# Reviewing nanobody mutants against a glycerophosphodiester phosphodiesterase

The starting design was a 124-residue nanobody set against a glycerophosphodiester phosphodiesterase family protein from Gammaproteobacteria, possibly a single domain of it. All structures, and all gains, losses and ties in binding, were estimated by computation rather than measured.

Target sequence: MNKILNALCLLATAGAWAAPQLIAHRGGTGDAPENTLPAIKLALENNAEAIWVTVQLSRDGVPVLYRSSDLSALTNSEGKVSSLTAAELAKVDAGWKWGDDSHPWRGKQATIPTLQSVLQQWPHTFFYI

Starting nanobody: QVQLQESGGGLVQAGGSLRLSCAASGRTFSIGPMGWFRQAPGKEREFVATVDRSGSTTVYADFVKGRFTLSRDNAKNMVYLQMNSLKPEDTAVYYCGATNILSIQESEAFYLYWGQGTQVTVSS

Predicted complex (target, then binder):
């Protein structure tokens, strides 16, 4: 099983983090969509010392993890994160467009998580925003 | 799990000083930035000051710059807020907050752990 993850180098940089999703998605079970619980889990299994995430506010003011300006960029939904509540965002499939034509994360519960749920699940992990 | 306990609040005359303390216990190695927020009756909790994990970088709200100094003692797992030149407008419950997000954030939504608060009352 080959893992190609340089999570420390990519997660610690201040620049564009397009590469962290590529590193975090290399592992024994395969890659996972950026800014989702599976992606964070895989990065930690590959010895990341810290995790870079991107945060936006939902309509009800809750920080959630999503990078792009429109939900249609990566998901089965459309519009802005700020147009939906955190509860609605939790049902949005952030694995919808991931991958080549096979879309292996579609329907696999890789949804948009709240920041609080991420911090609570990994209280011993440091995060950058 | 991390527990935070504030102390040092009380009643003080305008122009006076107070020093607030926040003691962290539990899994303290997981704590990044620590800081202070405050809440006056009928108002939202607002950012006062936060210091990073190393103690080297501190961010202050504009309304307290020059009057408050935040410091951190990692050996004791303590942060201290020295409040000078207090005004009646500083009257509030002061809450200690902590997070495992390494960059300093001014919104309370980014803080995972909170104390119970300590009352500061500044009489005119």
């Amino acid at each position: 099983m080959n893992k190609i993850l340089n999570a420390l180098c990519l997660l610690a940089t201040a620049g564009a983090w397009a590469a962290p999703q590529l590193i975090a998605h290399r592992g024994g079970t395969g890659d996972a969509p950026e800014n989702t619980l599976p992606a964070i889990k895989l990065a930690l299994e590959n010895n990341a010392e810290a995790i870079w995430v991107t945060v936006q506010l939902s309509r009800d003011g809750v920080p959630v993890l999503y990078r792009s300006s429109d939900l249609s960029a990566l998901t089965n939904s459309e519009g802005k994160v700020s147009s939906l509540t955190a509860a609605e965002l939790a049902k949005v499939d952030a694995g919808w467009k991931w991958g080549d034509d096979s879309h292996p994360w579609r329907g696999k519960q890789a949804t948009i998580p709240t920041l609080q749920s991420v911090l609570q699940q990994w209280p011993h992990t440091f995060f950058y925003i | 799990q991390v527990q935070l306990q504030e102390s040092g609040g009380g009643l003080v005359q305008a122009g006076g000083s107070l020093r607030l303390s926040c003691a962290a216990s539990g899994r303290t190695f997981s704590i990044g930035p620590m800081g202070w927020f405050r809440q006056a009756p009928g108002k939202e909790r607002e950012f006062v000051a936060t210091v990073d994990r190393s103690g080297s970088t501190t961010v202050y709200a504009d309304f307290v710059k020059g009057r408050f100094t935040l410091s951190r003692d990692n050996a004791k797992n303590m942060v201290y807020l020295q409040m000078n030149s207090l005004k009646p407008e500083d009257t509030a419950v002061y809450y200690c907050g902590a997070t495992n997000i390494l960059s300093i954030q001014e919104s309370e939504a980014f803080y995972l752990y909170w104390g119970q608060g300590t009352q500061v009352t500044v009489s005119s």

Numbering runs sequentially along each chain, without an antibody scheme. The nanobody's CDR3 lay along the target's C-terminal stretch, with Asn100 and Leu102 pairing backbone to backbone with target Phe127. Binder Ile101, Phe110 and Leu112 covered a hydrophobic patch formed by target Val55, Leu115, Leu119 and Ile129. In CDR1, Arg27 and Ser30 hydrogen-bonded to target His124, while Arg53 of CDR2 rested on target Phe126. All mutations below were in the binder.

## 1. Asn100Gly

Besides pairing with target Phe127, Asn100 hydrogen-bonded to the backbone of Trp122 and Thr125 and touched Phe126. Predicted binding was reduced. Glycine kept only the backbone pairing, and a new contact between binder Phe29 and target His124 evidently did not compensate. The asparagine amide probably anchored this target loop, so it stayed.

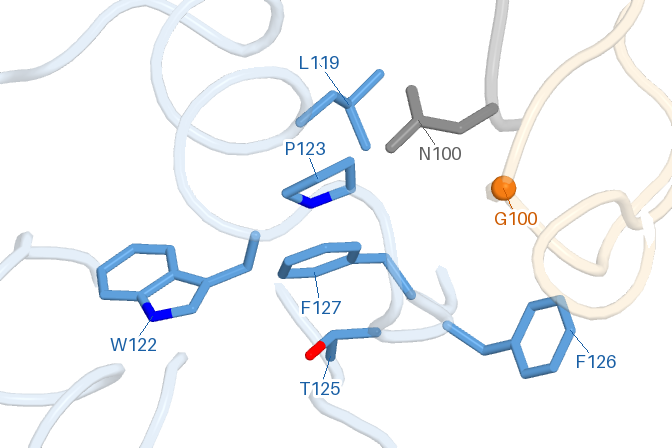
Asn100Gly near target Trp122, Thr125, Phe126 and Phe127, with the old side chain in gray, the new in orange and target residues in blue. Dashes in these pictures mark polar contacts in a single prediction; the text goes by what most predictions agree on, which may be fewer bonds.

## 2. Leu102Ile

Leu102 lay against the target's Phe126 and Tyr128 rings. Swapping it for its isomer left predicted binding essentially unchanged. Isoleucine reached both rings and preserved the backbone pairing, suggesting that either shape could cover this surface. The starting design remained the best design so far.

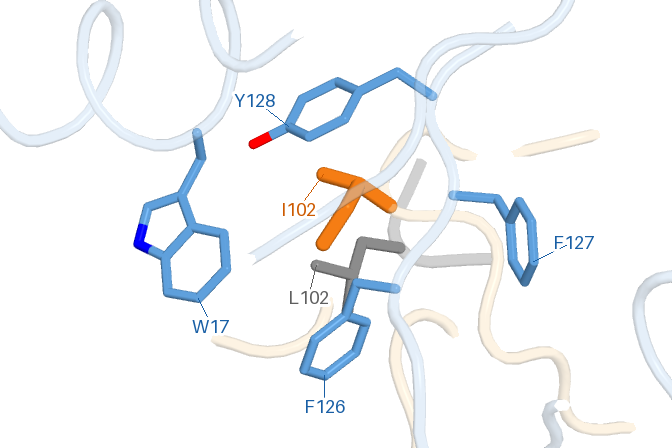
Leu102Ile with target Trp17, Phe126, Phe127 and Tyr128.

## 3. Phe29Ser and Ser103Thr

Phe29 only grazed target Phe126, and Ser103 hardly met Ile129. Together the mutations were predicted to boost binding, and both were carried forward. Ser29 stayed marginal, but Thr103 hydrogen-bonded to the backbone of target Ile129, and binder Gln105 settled against that residue. A better grip there may have helped, though neither mutation was tested alone.

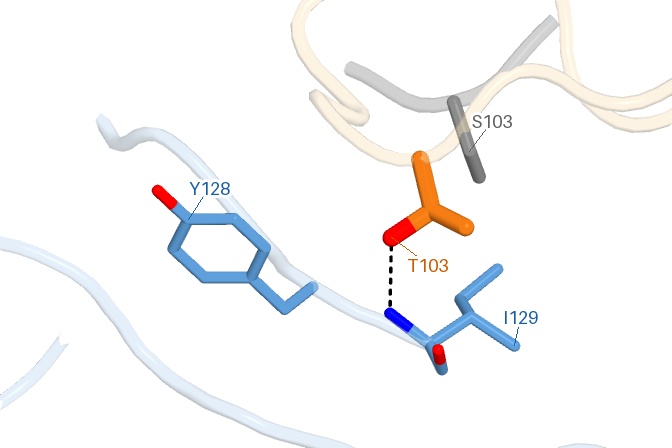
Ser103Thr beside target Tyr128 and Ile129.

## 4. Arg53Val

Arg53 in CDR2 leaned on target Phe126. The predicted effect was neutral, and arginine was retained. Valine met target Trp17 instead, while binder Leu102 picked up Trp17 and Pro20. One set of nonpolar contacts seems to have been traded for another of similar worth.

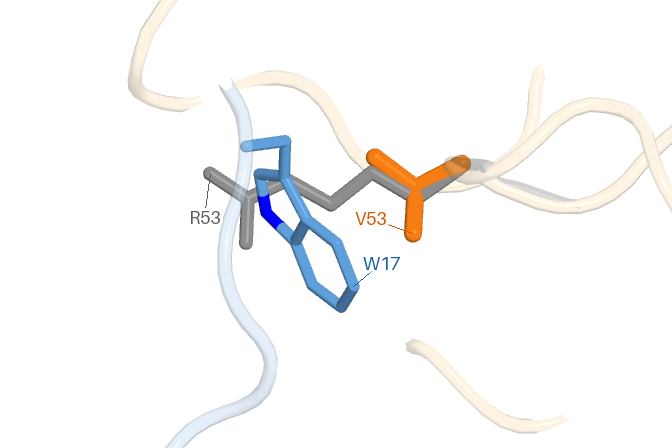
Arg53Val near target Trp17, with the old binder superimposed on the new pose.

## 5. Asn100Asp and Thr103Ser

Asn100 now hydrogen-bonded to the backbone of target Trp122, Pro123 and Thr125, and Thr103 to that of Ile129. Predicted binding fell sharply, and the pair was dropped. The mutant could not be placed reliably on the target, so its contacts were unknown. Aspartate was the likelier cause, since its charged side chain cannot donate hydrogen bonds to backbone carbonyls, whereas Ser103 merely restored the starting residue.

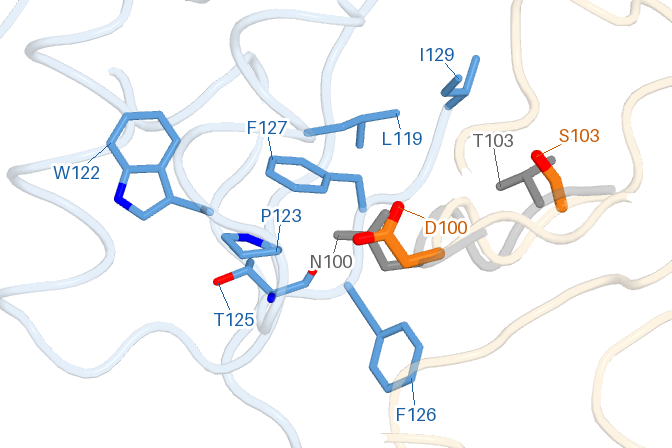
Asn100Asp and Thr103Ser, shown with target Trp122, Pro123, Thr125, Phe127 and Ile129.

## 6. Ile101Asn

Ile101 nestled among target Leu115, Leu119 and Ile129. The predicted effect was strongly negative, and isoleucine stayed. Asparagine lost Leu115, and neighboring binder Asn100 gave up its hydrogen bond to target Pro123. Burying a polar amide among aliphatic side chains probably cost it water without supplying a new partner.

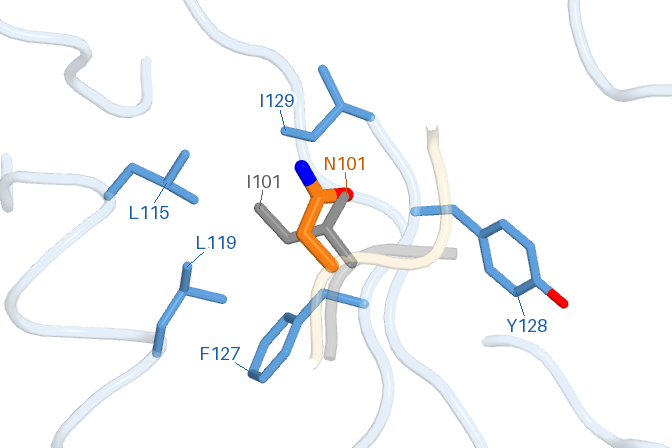
Ile101Asn among target Leu115, Leu119 and Ile129.

## 7. Ala109Leu and Tyr113Ile

Ala109 touched target Pro63, while Tyr113 just brushed Pro123. Predicted binding was improved, making this mutant the best design so far. Leu109 kept the Pro63 contact, Ile113 had no consistent target partner, and binder Leu112 gained target Gln116. Leucine may have covered the proline ring more fully, but the two contributions could not be separated.

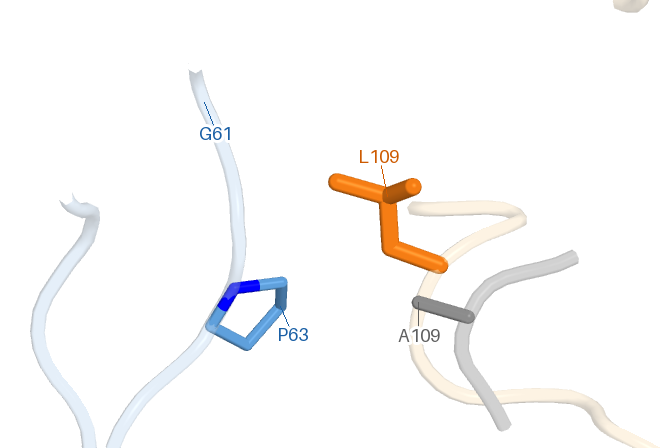
Ala109Leu next to target Gly61 and Pro63.

## 8. Ser30Thr and Leu102Ile

Ser30 touched and hydrogen-bonded to target His124, and Leu102 covered Phe126 and Tyr128. The combination was expected to hurt binding and was not kept. Ile102 held the same contacts, but Thr30 lost the hydrogen bond despite having a hydroxyl. Because Leu102Ile alone had been neutral in an earlier design, that lost bond was the more plausible cause.

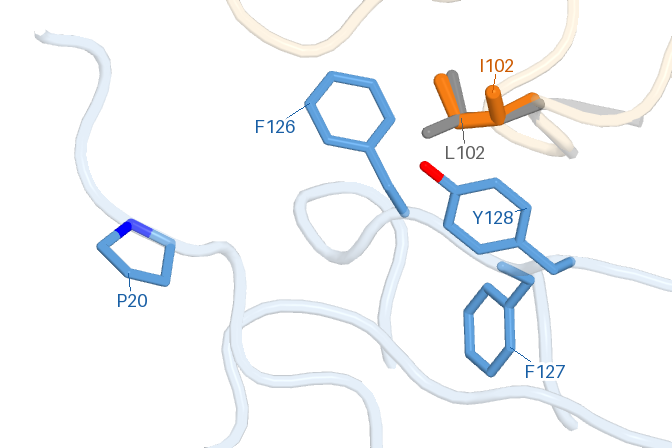
Leu102Ile alongside target Pro20, Phe126, Phe127 and Tyr128.

## 9. Pro33Ile

Pro33 in CDR1 had no lasting contact with the target. Its replacement was predicted to boost binding and was carried forward. Ile33 also stayed clear of the target, while binder Asn100 shifted its nonpolar contact from target Phe126 to Pro123. The contacts did not explain the gain, which may have come from a change in how the loops were supported.

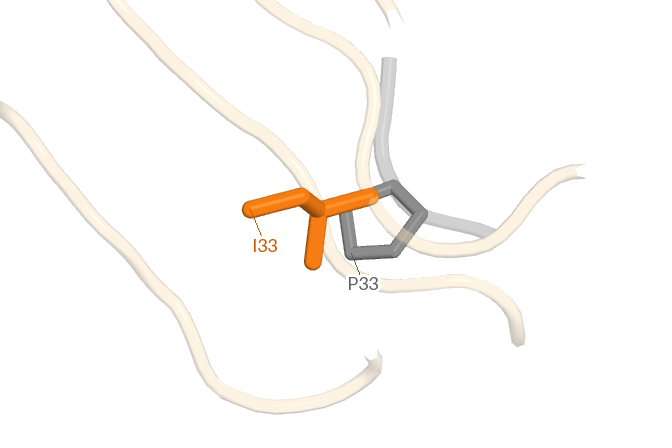
Pro33Ile, with no target residue near enough to be drawn.

## 10. Ser30Met and Leu102Ile

Ser30 hydrogen-bonded to target His124, and Leu102 now reached Pro20 as well as Phe126 and Tyr128. The predicted effect was negative, so neither mutation was adopted. Met30 touched His124 without a hydrogen bond, Ile102 missed Pro20, and binder Asn100 lost its bond to target Pro123. This again suggested a need for a polar link at position 30, although the other losses may have contributed.

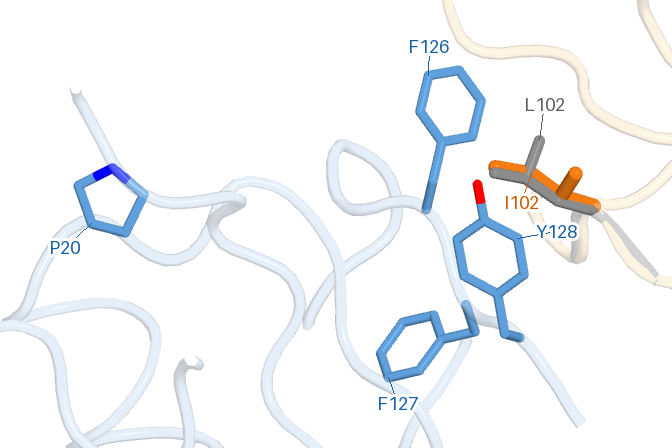
Leu102Ile facing target Pro20, Phe126, Phe127 and Tyr128.

## 11. Ser29Thr and Ser30Arg

Ser29 had come to rest against target Trp17, with Ser30 bonded to His124. Predicted binding held about level, and both serines stayed. Thr29 kept the Trp17 contact, while Arg30 hydrogen-bonded to the His124 backbone and lay along His124 and Phe126. Position 30 apparently had room for a long side chain that maintained a hydrogen bond.

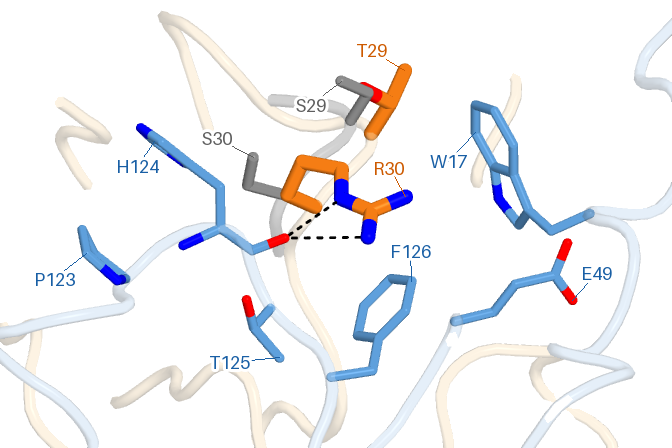
Ser29Thr and Ser30Arg with target Trp17, His124 and Phe126.

## 12. Ile101Phe and Phe110Tyr

Ile101 contacted target Leu119 and Ile129, and Phe110 sat against Val55, Leu115 and Ile129. This pair was predicted to diminish binding greatly and was discarded. Phe101 added target Leu115 and Phe127, and Tyr110 kept the partners of Phe110, so lost contacts offered little explanation. The larger ring may have crowded the patch, or the tyrosine hydroxyl may have been buried without a partner.

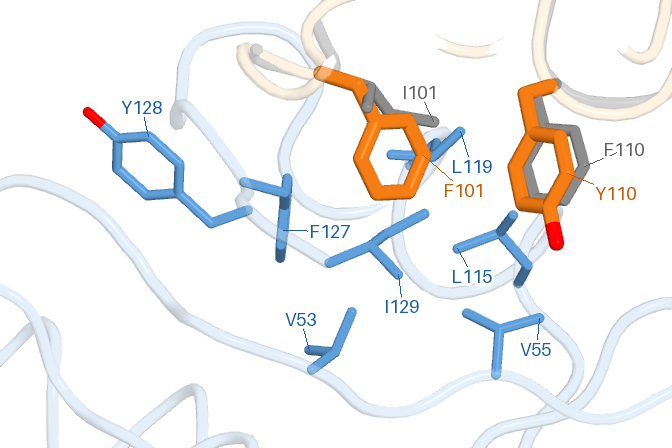
Ile101Phe and Phe110Tyr against target Val55, Leu115, Leu119, Phe127 and Ile129.

## 13. Thr103Asn

Thr103 touched target Ile129 and hydrogen-bonded to its backbone. With asparagine, predicted binding was effectively unchanged, and threonine was kept. Asn103 preserved the hydrogen bond while leaning toward target Tyr128, which suggested that the bond mattered more than the exact side chain.

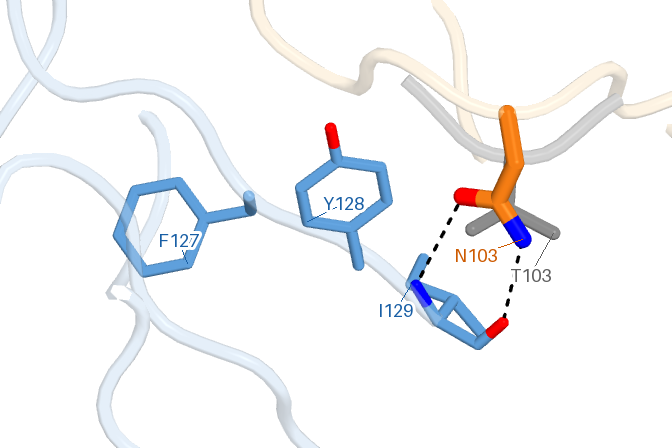
Thr103Asn by target Phe127, Tyr128 and Ile129.

## 14. Ser29Leu and Thr103Ser

Ser29 met target Trp17, and Thr103 held Ile129. The mutations were expected neither to help nor to hurt, and were not taken forward. Leu29 left Trp17 and only skimmed Phe126, while Ser103 reproduced threonine's contacts, hydrogen bond included. Serine's adequacy here cast doubt on threonine as the source of the gain in mutant 3, and pointed further to aspartate in mutant 5.

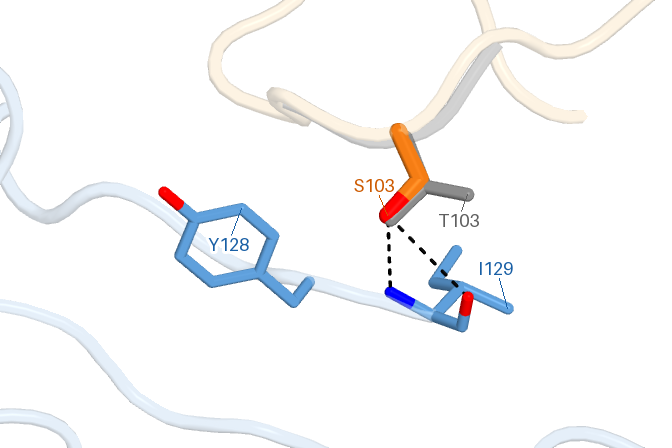
Thr103Ser near target Tyr128 and Ile129.

## 15. Leu102Gly and Leu112Met

Leu102 spanned target Pro20, Phe126 and Tyr128, while Leu112 touched Leu119. Predicted binding was severely reduced, and both leucines stayed. Gly102 retained only the backbone pairing, and binder Ser30 lost its bond to target His124. Met112 kept Leu119 and added Gln116 and Gln120. Uncovering the aromatic surface and loosening the CDR3 backbone probably did the damage, though methionine could not be cleared.

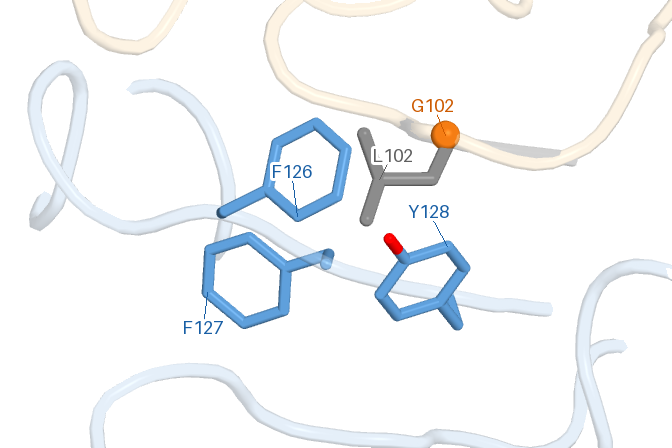
Leu102Gly with target Phe126, Phe127 and Tyr128, the old binder overlaid on the new pose.

## 16. Thr103Leu and Leu112Ile

Thr103 bonded to the backbone of target Ile129, and Leu112 lay on Leu119. The predicted effect was negative, leaving the best design so far in place. Leu103 touched target Tyr128 but could not form the side-chain hydrogen bond. Ile112 kept Leu119, and binder Phe110 lost target Val55. The missing bond was a plausible cause, given that serine and asparagine were tolerated, but Ile112 may have shared the blame.

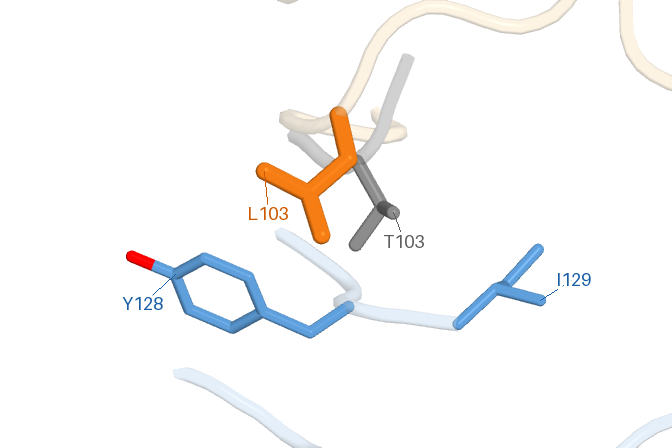
Thr103Leu adjoining target Tyr128 and Ile129.

## 17. Leu102Ala

Leu102 covered target Pro20, Phe126 and Tyr128. Shortening it was predicted to diminish binding, and leucine was retained. Alanine kept Tyr128 and the backbone pairing but lost Pro20 and Phe126, and binder Ser30 again let go of target His124. This single mutation supported the inference that position 102 needed nonpolar bulk.

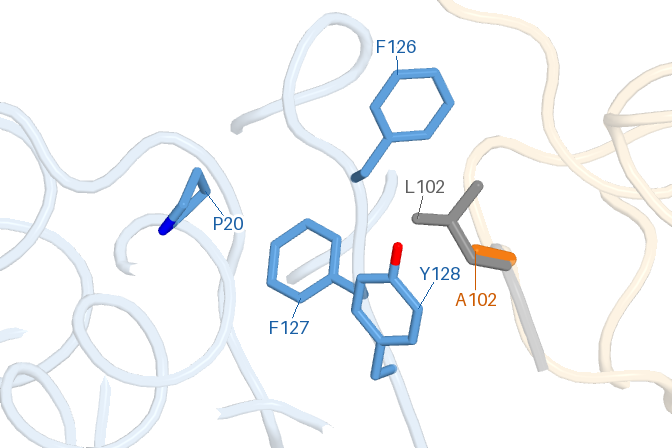
Leu102Ala opposite target Pro20, Phe126, Phe127 and Tyr128.

## The final design and what the target wanted

The best design overall was mutant 9, carrying Phe29Ser, Pro33Ile, Ser103Thr, Ala109Leu and Tyr113Ile. Its predicted binding was far better than that of the start, and its interface was modelled with confidence.

Final nanobody: QVQLQESGGGLVQAGGSLRLSCAASGRTSSIGIMGWFRQAPGKEREFVATVDRSGSTTVYADFVKGRFTLSRDNAKNMVYLQMNSLKPEDTAVYYCGATNILTIQESELFYLIWGQGTQVTVSS

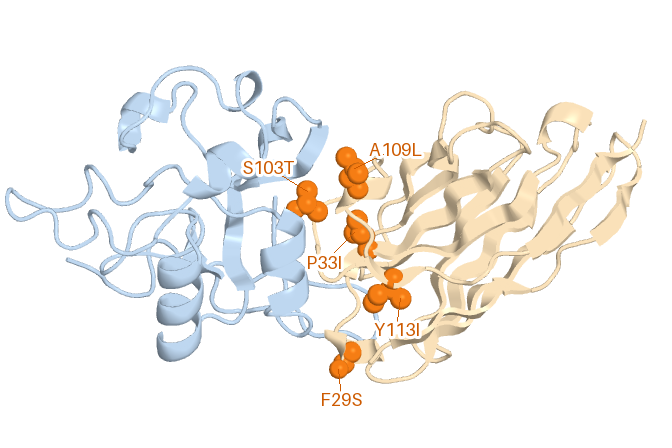
The whole final complex, with the target in pale blue, the binder in pale orange and side chains that differ from the start as orange spheres.

The predictions favored a CDR3 that paired with the backbone of target Phe127 and was fastened at both ends. Binder Asn100 held the backbone of the target's Trp122 to Thr125 loop, and a small polar residue at 103 (threonine, serine or asparagine) held Ile129. Between them, binder position 101 favored isoleucine against target Leu119 and Ile129, and position 102 favored leucine, or possibly isoleucine, over Phe126 and Tyr128. Binder Leu109, Phe110 and Leu112 completed the nonpolar cover of target Pro63, Val55, Leu115 and Leu119.

Outside CDR3, the predictions favored a hydrogen bond from binder position 30 to target His124, and isoleucine over proline at 33. Binder positions 29 and 53 were more forgiving.

The changes to avoid, by these predictions, were removing or charging the amide at binder position 100, making 101 polar and shrinking 102. With less certainty, because they came in pairs, the predictions also disfavored threonine or methionine at 30, leucine at 103, and Phe101 combined with Tyr110.